Mutations in a minibinder designed against a cyanobacterial anti-sigma factor antagonist

The target was an anti-sigma factor antagonist from Cyanobacteriota.

Target sequence: MEFRNFNQPIVLQPHNCLDSQAGSLLQKQLAEIVPDRHKLWVIDMAAVDFIDSSGICALVGGLNAARHRGCRLVICNLSATVRLIFEITQLDQLFEIFDSFEQVISTETPALVA

Starting minibinder sequence: PRKTLLDVSEEKIREFFDKLLKRDAPKIRRRAREAEAAESPEERERLRRRYADEFFAEVREEYERFLEENAQ

In silico complex, binder last:
Amino acid sequence: MEFRNFNQPIVLQPHNCLDSQAGSLLQKQLAEIVPDRHKLWVIDMAAVDFIDSSGICALVGGLNAARHRGCRLVICNLSATVRLIFEITQLDQLFEIFDSFEQVISTETPALVA
Amino acid sequence: PRKTLLDVSEEKIREFFDKLLKRDAPKIRRRAREAEAAESPEERERLRRRYADEFFAEVREEYERFLEENAQ
């Protein structure tokens, strides 16, 4: 495939519980992103069934890191439990949240194609 | 300008939400199961929003105080 989209999204997929261990791994992976090549950071939560305080810390820290680097961080595929936690904790006011990865790409595809 | 979690240290975020989630996880899980059992996507979203609004109304002052005291 050709190199017509230099700013491809980078997708991270934590699993199970976004806890201290998973949160630390997520933050490490985000710290390793090359911002010139990946302006859109996607955290795909499809495999996550719960989040604790450490996971919340990791997500907020990730958002701060993205903003510092001029990158956009989005979240998709929240489970029912995690989505309710986001709404209760007001994380839904802080993050851009999409129902699916396809929805994220649909939003970006019109802007990138035009 | 309103203070947000972006203005709070990781340590303070962890302390606050550990307390809140430990206290309320059973209720949160139950409400999520109730909303997921709805017969349509529209009703599921409506129930989820209602449950979140009810829960936040219960903790609003605690959360707002937390931000005021810990956001830099």
């Amino acid at each position: 495939m050709e190199f017509r989209n230099f700013n491809q999204p980078i997708v991270l997929q934590p699993h199970n519980c976004l806890d201290s261990q998973a949160g630390s791994l997520l933050q490490k992976q985000l710290a390793e992103i090359v911002p010139d090549r990946h302006k859109l950071w996607v955290i795909d939560m499809a495999a996550v069934d719960f989040i604790d305080s450490s996971g919340i810390c990791a997500l907020v820290g990730g958002l701060n890191a993205a903003r510092h680097r001029g990158c956009r961080l989005v979240i998709c595929n929240l489970s029912a439990t995690v989505r309710l936690i986001f709404e209760i904790t007001q994380l839904d006011q802080l993050f851009e949240i999409f129902d699916s990865f396809e929805q994220v790409i649909s939003t970006e595809t019109p802007a990138l194609v035009a | 300008p309103r203070k947000t979690l972006l203005d709070v240290s990781e340590e303070k975020i962890r302390e606050f939400f550990d307390k809140l989630l430990k206290r309320d996880a059973p209720k949160i899980r139950r409400r999520a199961r109730e909303a997921e059992a709805a017969e349509s996507p529209e009703e599921r979203e409506r129930l989820r929003r209602r449950y979140a609004d009810e829960f936040f109304a219960e903790v609003r002052e605690e959360y707002e105080r937390f931000l005021e005291e810990n956001a830099q």

All structures and binding outcomes described here were computed, and none was measured.

The first mutant combined A25E, R31Y and Y63F and was predicted to be beneficial relative to the starting design. In binder helix 1, Tyr31 settled against target Leu84, which arginine had only grazed, while Glu25 made no lasting contact. In helix 2, Phe63 kept the tyrosine's contact with target Gln90 and added target Thr89. Binder Asp18 also gained a hydrogen bond to target Ser53. Better nonpolar packing may explain the gain, although no single mutation could be credited. This mutant became the baseline.

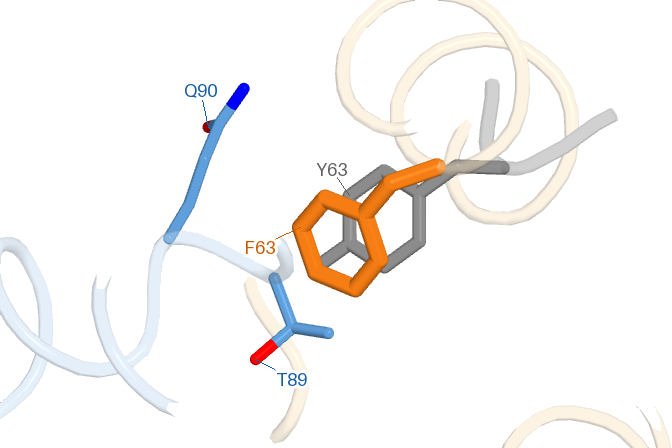
Y63F beside target Thr89 and Gln90, with the old side chain in gray, the new one in orange and target residues in blue. These views use one predicted model apiece and draw its polar contacts as dashes; only those that persist from model to model count as bonds in the text.

F63K, tested alone, was predicted to be deleterious. The lysine still lay against target Thr89 and Gln90 and formed a hydrogen bond to the Thr89 backbone, but the bonds from binder Asp18 to target Ser53 and from binder Glu64 to target Gln90 disappeared. A flexible, charged side chain apparently suited this site less well than a phenyl ring.

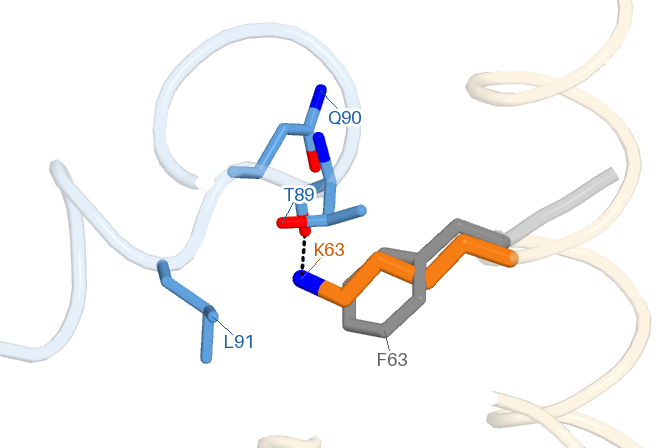
F63K with target Thr89, Gln90 and Leu91.

The helix 1 pair F17L and A35M was predicted to be neutral and was not retained. Binder Phe17 had spanned target Ser53, Ile56, Thr89 and Leu91, whereas the smaller leucine reached only Ser53 and Ile56. Binder Met35, like the alanine before it, only brushed target Ala80. The full reach of the ring at position 17 therefore seemed dispensable.

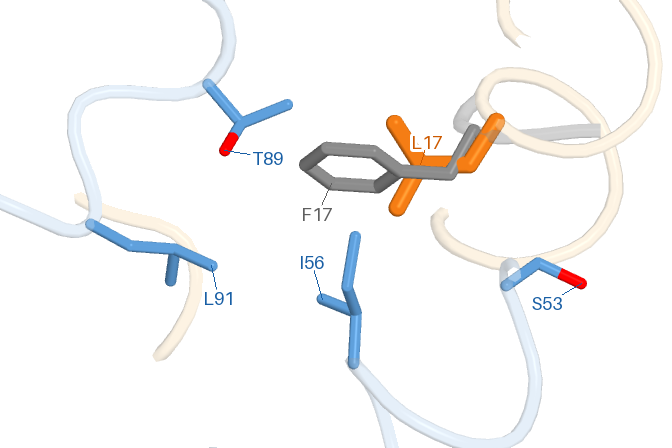
F17L with target Ser53, Ile56, Thr89 and Leu91.

Together, L5E, I13S and F56V were predicted to be strongly deleterious. Leu5, in the binder's N-terminal loop, had rested on target Val60 and Leu91; glutamate left both and only skimmed target Arg67. Binder Ser13 kept little of the isoleucine's contact with target Cys57, and binder Val56 lost the phenylalanine's contacts with target Leu84 and Ile88. Each mutation removed nonpolar surface from the interface, a likely cause of the decline, but their shares could not be separated.

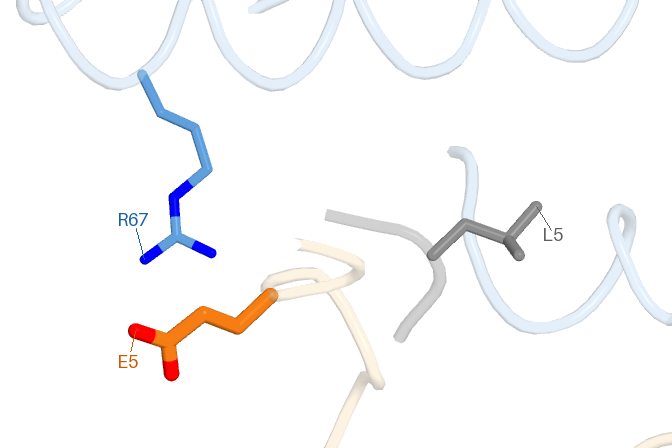
L5E near target Arg67, with the baseline binder superimposed on the mutant's pose.

The mutant carrying L5H, L6Y and F63I was predicted to be strongly deleterious as well. It could not be placed reliably on the target, so its contacts were unknown. In the baseline, binder Leu6 had lain against target Leu63, Asn64, Arg67 and Leu94, next to the patch covered by binder Leu5. More polar rings may have fitted poorly in place of these leucines, though replacing binder Phe63 could also have contributed.

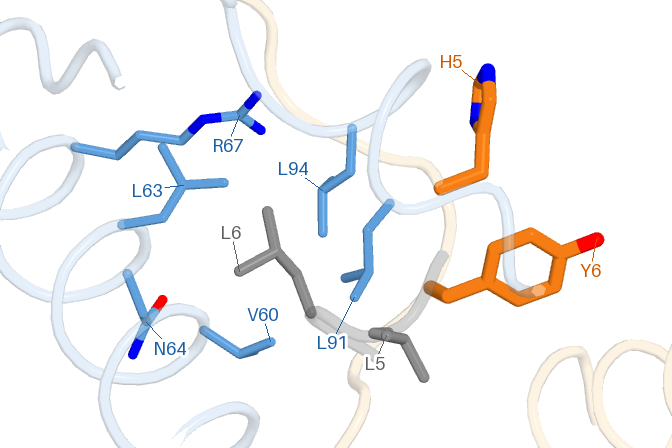
L6Y and L5H superimposed on the baseline pose, with target Val60, Leu63, Asn64, Arg67, Leu91 and Leu94.

The charge reversal R48E, in binder helix 2, was predicted to be neutral. It removed the arginine's salt bridge with target Glu87, and the glutamate found no stable partner. The bridge appeared to contribute little, as is common for ion pairs exposed to water. The baseline kept Arg48.

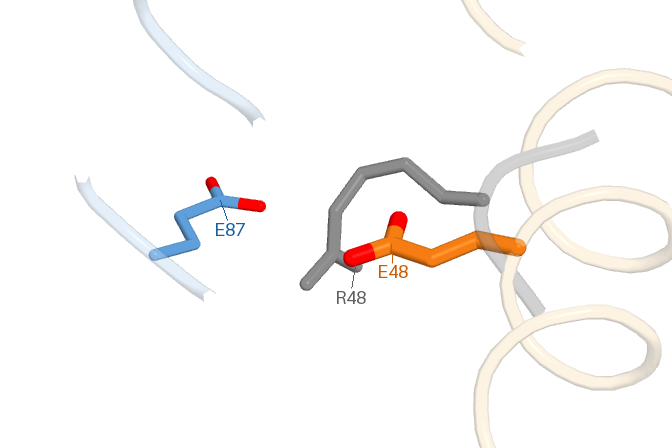
R48E with target Glu87.

For I28M, in binder helix 1, the prediction was also neutral. Methionine lay against target Ile85 as isoleucine had, suggesting that either a branched or an unbranched hydrophobic chain could serve there. The mutation was not adopted.

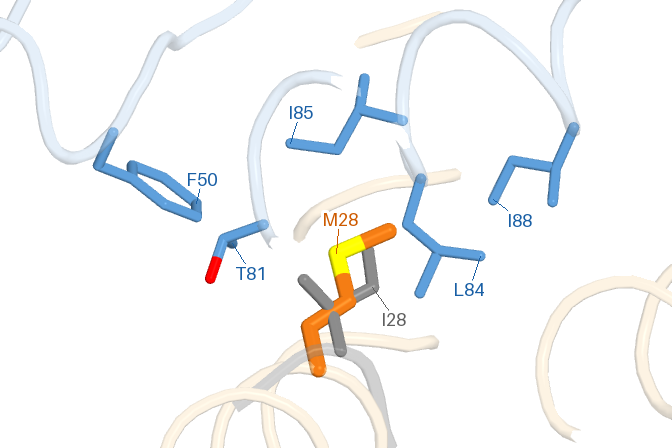
I28M with target Phe50, Thr81, Leu84, Ile85 and Ile88.

Combining T4F, I13T and R60Y was predicted to be highly deleterious. Binder Phe4 lost the threonine's contact with target Leu94, and neighboring binder Leu5 came away from target Leu91. Binder Thr13 still met target Cys57. In helix 2, Tyr60 reproduced neither the arginine's hydrogen bond to the backbone of target Glu87 nor its contact with target Gln90. Losses in the loop, in helix 2 or in both could have been responsible, and a cost from the more polar residue 13 was not excluded.

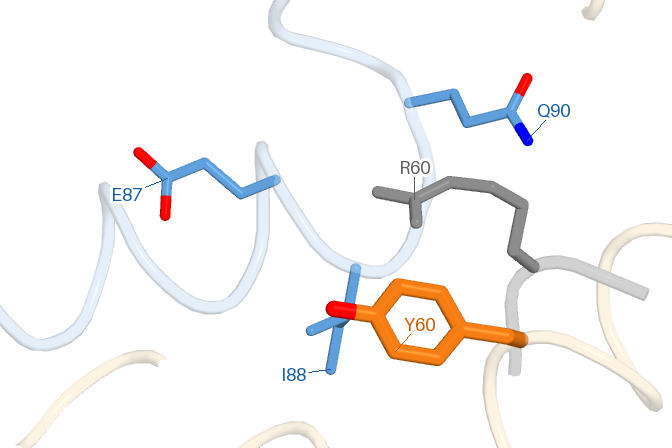
R60Y with target Glu87, Ile88 and Gln90.

The single mutation A32F in helix 1 was predicted to be deleterious. Phenylalanine touched target Thr81, as alanine had, but binder Ile28 lost target Ile85, binder Phe63 lost target Thr89, and binder Glu64 no longer bonded to target Gln90. The bulky ring probably shifted the binder at a point where the two proteins approached closely.

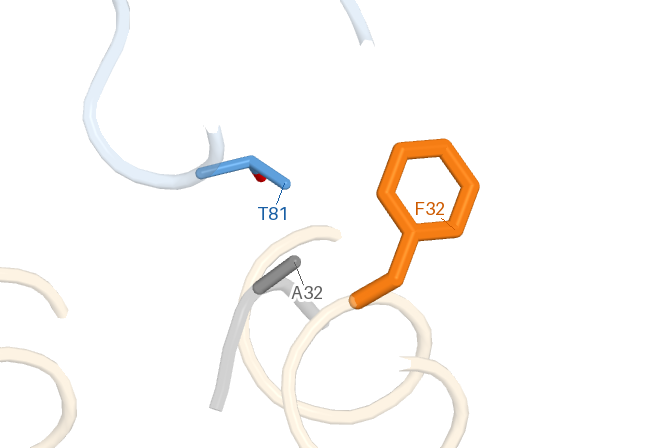
A32F with target Thr81.

A mutant with L5F, E10L and I13Y was predicted to be deleterious. Binder Phe5 kept target Leu91 and exchanged target Val60 for Leu94, while binder Leu10 added target Val60 to the glutamate's contact with target Cys57. Binder Tyr13, however, lost Cys57 altogether, and binder Thr4 and Leu6 lost target Leu94 and Leu63, respectively. Added bulk seemed to rearrange this region without improving its fit.

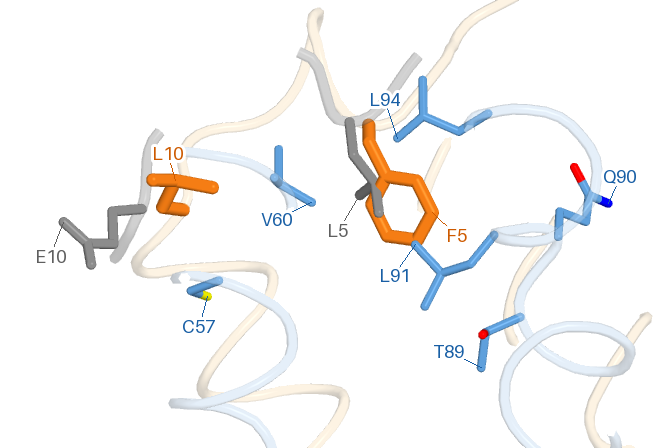
L5F and E10L with target Cys57, Val60, Thr89, Gln90, Leu91 and Leu94.

When F17L was paired with F55W, the predicted effect was neutral. Binder Leu17 again held target Ser53 and Ile56 while giving up Thr89 and Leu91. In helix 2, Trp55 kept the phenylalanine's contact with target Ile88 and extended to target Leu84. Since F17L had also been tolerated without tryptophan, there was little sign that the larger ring helped. Neither mutation was kept.

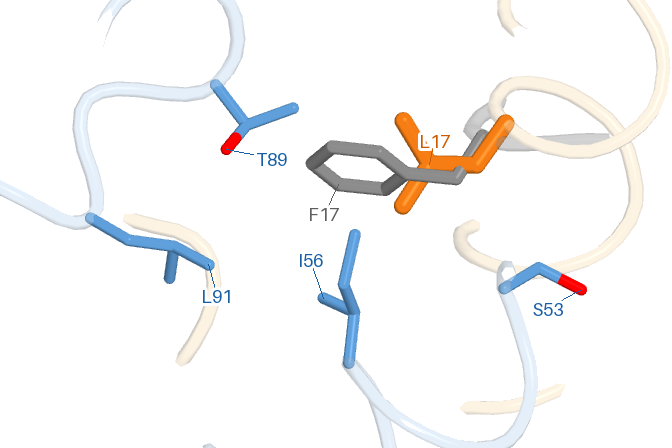
F17L in this double mutant, with target Ser53, Ile56, Thr89 and Leu91.

D18S with F56L was likewise predicted to be neutral, leaving the baseline unchanged. Binder Ser18 lacked the aspartate's hydrogen bond to target Ser53. Binder Leu56 left target Leu84 and Ile88 and only grazed target Glu87 and Gln90. New contacts of binder Ile13 with target Val60 and of binder Tyr31 with target Thr81 may have compensated, or the lost ones may have mattered little.

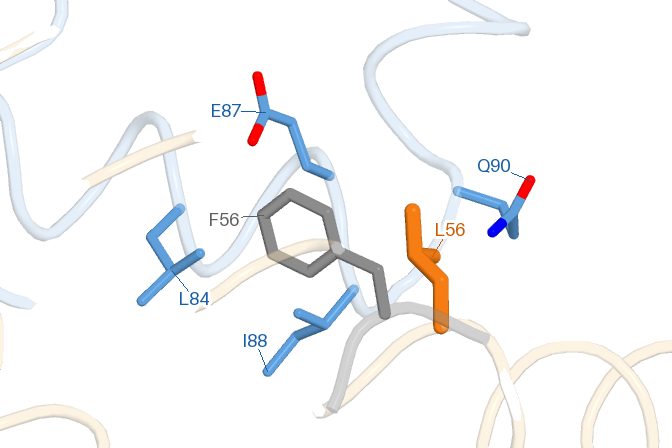
F56L with target Leu84, Glu87, Ile88 and Gln90.

A32G was predicted to be strongly beneficial and was carried into the baseline. Without the alanine's methyl group, the residue made only marginal contact with target Thr81. Elsewhere, binder Leu21 moved from target Ile85 to Phe50, binder Arg48 reached target Arg83, and binder Phe55 left target Ile88. Taken with A32F, this suggested that less bulk at position 32 let helix 1 seat more favorably, despite glycine's usual cost to helix stability.

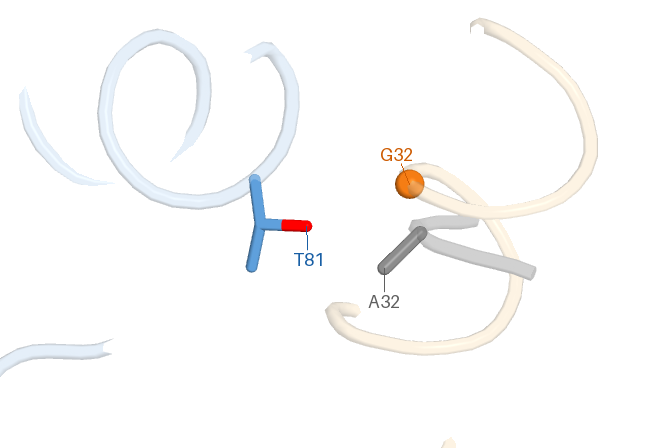
A32G with target Thr81.

Adding E34L and F55E was predicted to be beneficial, and both mutations joined the baseline. Neither position 34 in helix 1 nor position 55 in helix 2 engaged the target consistently, before or after. Binder Glu64 regained its hydrogen bond to target Gln90, and binder Arg48 moved away from the similarly charged target Arg83. Direct contacts did not explain the gain, which could not be assigned to either mutation.

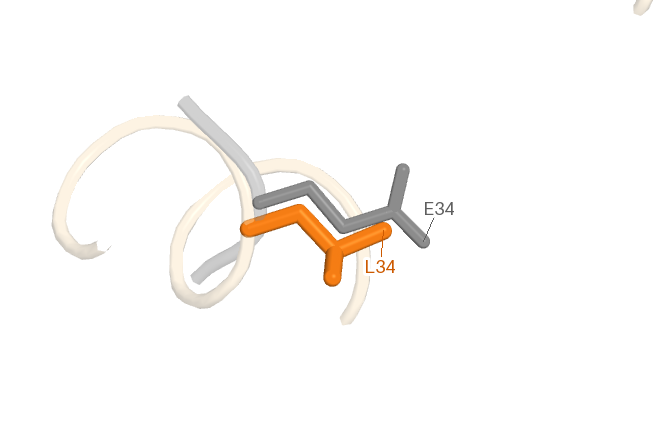
E34L, with no target residue near enough to be drawn.

The combination of L5F, I13R and F63Y was predicted to be strongly deleterious. Binder Phe5 preserved the leucine's contacts with target Val60 and Leu91, and binder Tyr63 kept target Thr89 and Gln90 while adding a hydrogen bond to the Thr89 backbone. Binder Arg13, however, left target Cys57, binder Thr4 lost target Leu94, and binder Leu6 lost target Leu63 and Asn64. A long, charged residue beside this nonpolar patch may have unsettled the loop, although it was not tested alone.

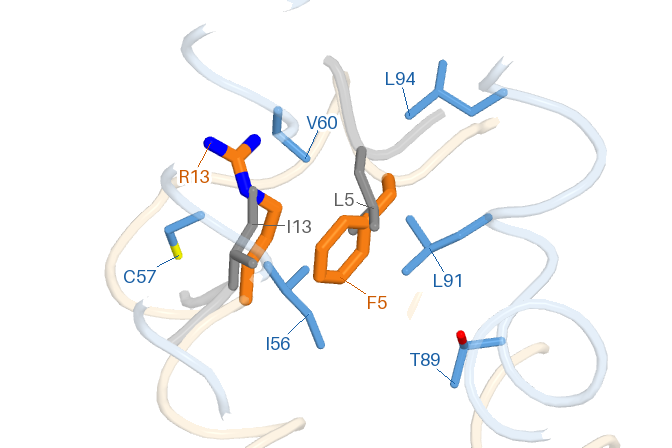
L5F and I13R with target Ile56, Cys57, Val60, Thr89, Leu91 and Leu94.

L21F, in helix 1, was predicted to be neutral and was not retained. The ring kept the leucine's contacts with target Phe50 and Asp52 and added target Ile51 and Ile85, while binder Arg2 lost a hydrogen bond to target Gln93. Broader contact thus brought no net predicted advantage.

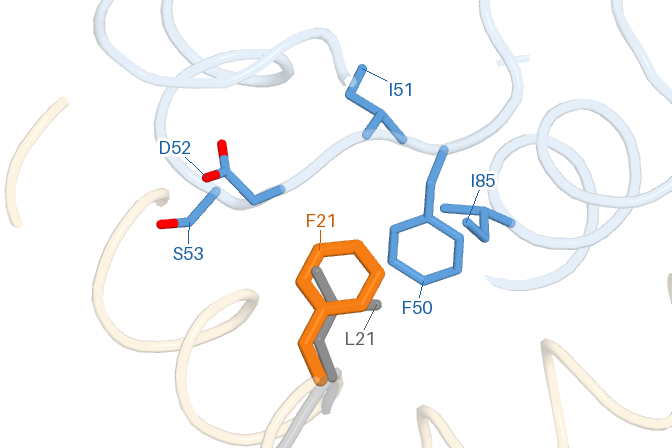
L21F with target Phe50, Ile51, Asp52, Ser53 and Ile85.

R48N gave a neutral prediction and was also set aside. In place of the salt bridge with target Glu87, asparagine formed a hydrogen bond to the backbone of target Ala80 and lay against target Arg83. Binder Tyr31 and Tyr51 both lost target Leu84. As with R48E, the salt bridge appeared replaceable.

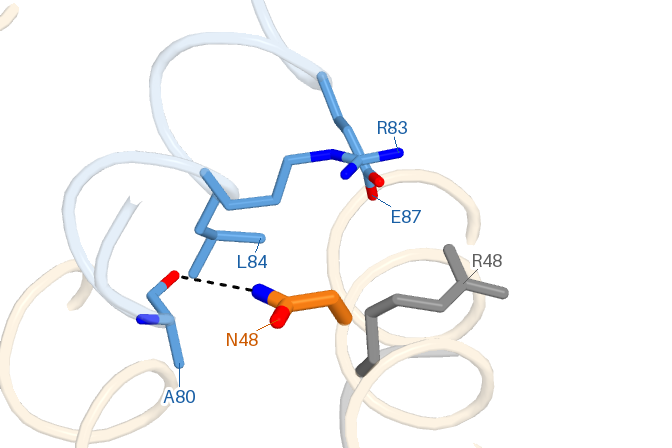
R48N with target Ala80, Arg83, Leu84 and Glu87.

The best design overall carried A25E, R31Y, A32G, E34L, F55E and Y63F. Together these were predicted to be strongly beneficial relative to the starting design, and the interface was modelled with confidence.

Final minibinder sequence: PRKTLLDVSEEKIREFFDKLLKRDEPKIRRYGRLAEAAESPEERERLRRRYADEEFAEVREEFERFLEENAQ

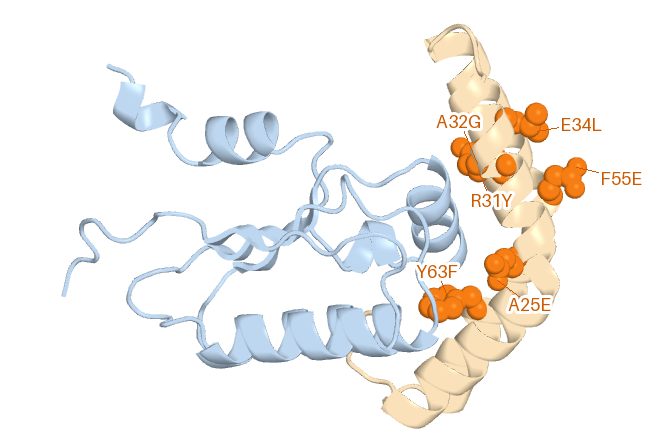
The final complex, with the target in pale blue, the binder in pale orange and side chains that differ from the start as orange spheres.

Overall, the predictions favored a binder that covered the target's nonpolar surface without crowding it. At one end, binder Leu5 and Leu6 covered target Val60, Leu63, Leu91 and Leu94, and binder Ile13 met target Cys57. Every mutant that replaced one of these aliphatic residues with a polar, charged or aromatic one was predicted to be deleterious, although all carried other mutations too. Along helix 1, positions 17, 21 and 28 faced target Ile56, Phe50 and Ile85, respectively, and tolerated the hydrophobic alternatives tried. Binder Tyr31, Tyr51, Phe56 and Val59 covered the patch formed by target Leu84 and Ile88.

The clearest predicted preferences were for glycine at binder position 32, where bulk opposite target Thr81 was best avoided, and for phenylalanine over lysine at binder position 63, beside target Thr89 and Gln90. Binder Leu34 and Glu55 were favored as a pair, for unclear reasons. Among polar contacts, the salt bridge from binder Arg48 seemed optional, whereas binder Arg60, which also paired with target Glu87 in the final design, seemed safer to keep. Neither a larger side chain nor an added hydrogen bond reliably improved predicted binding.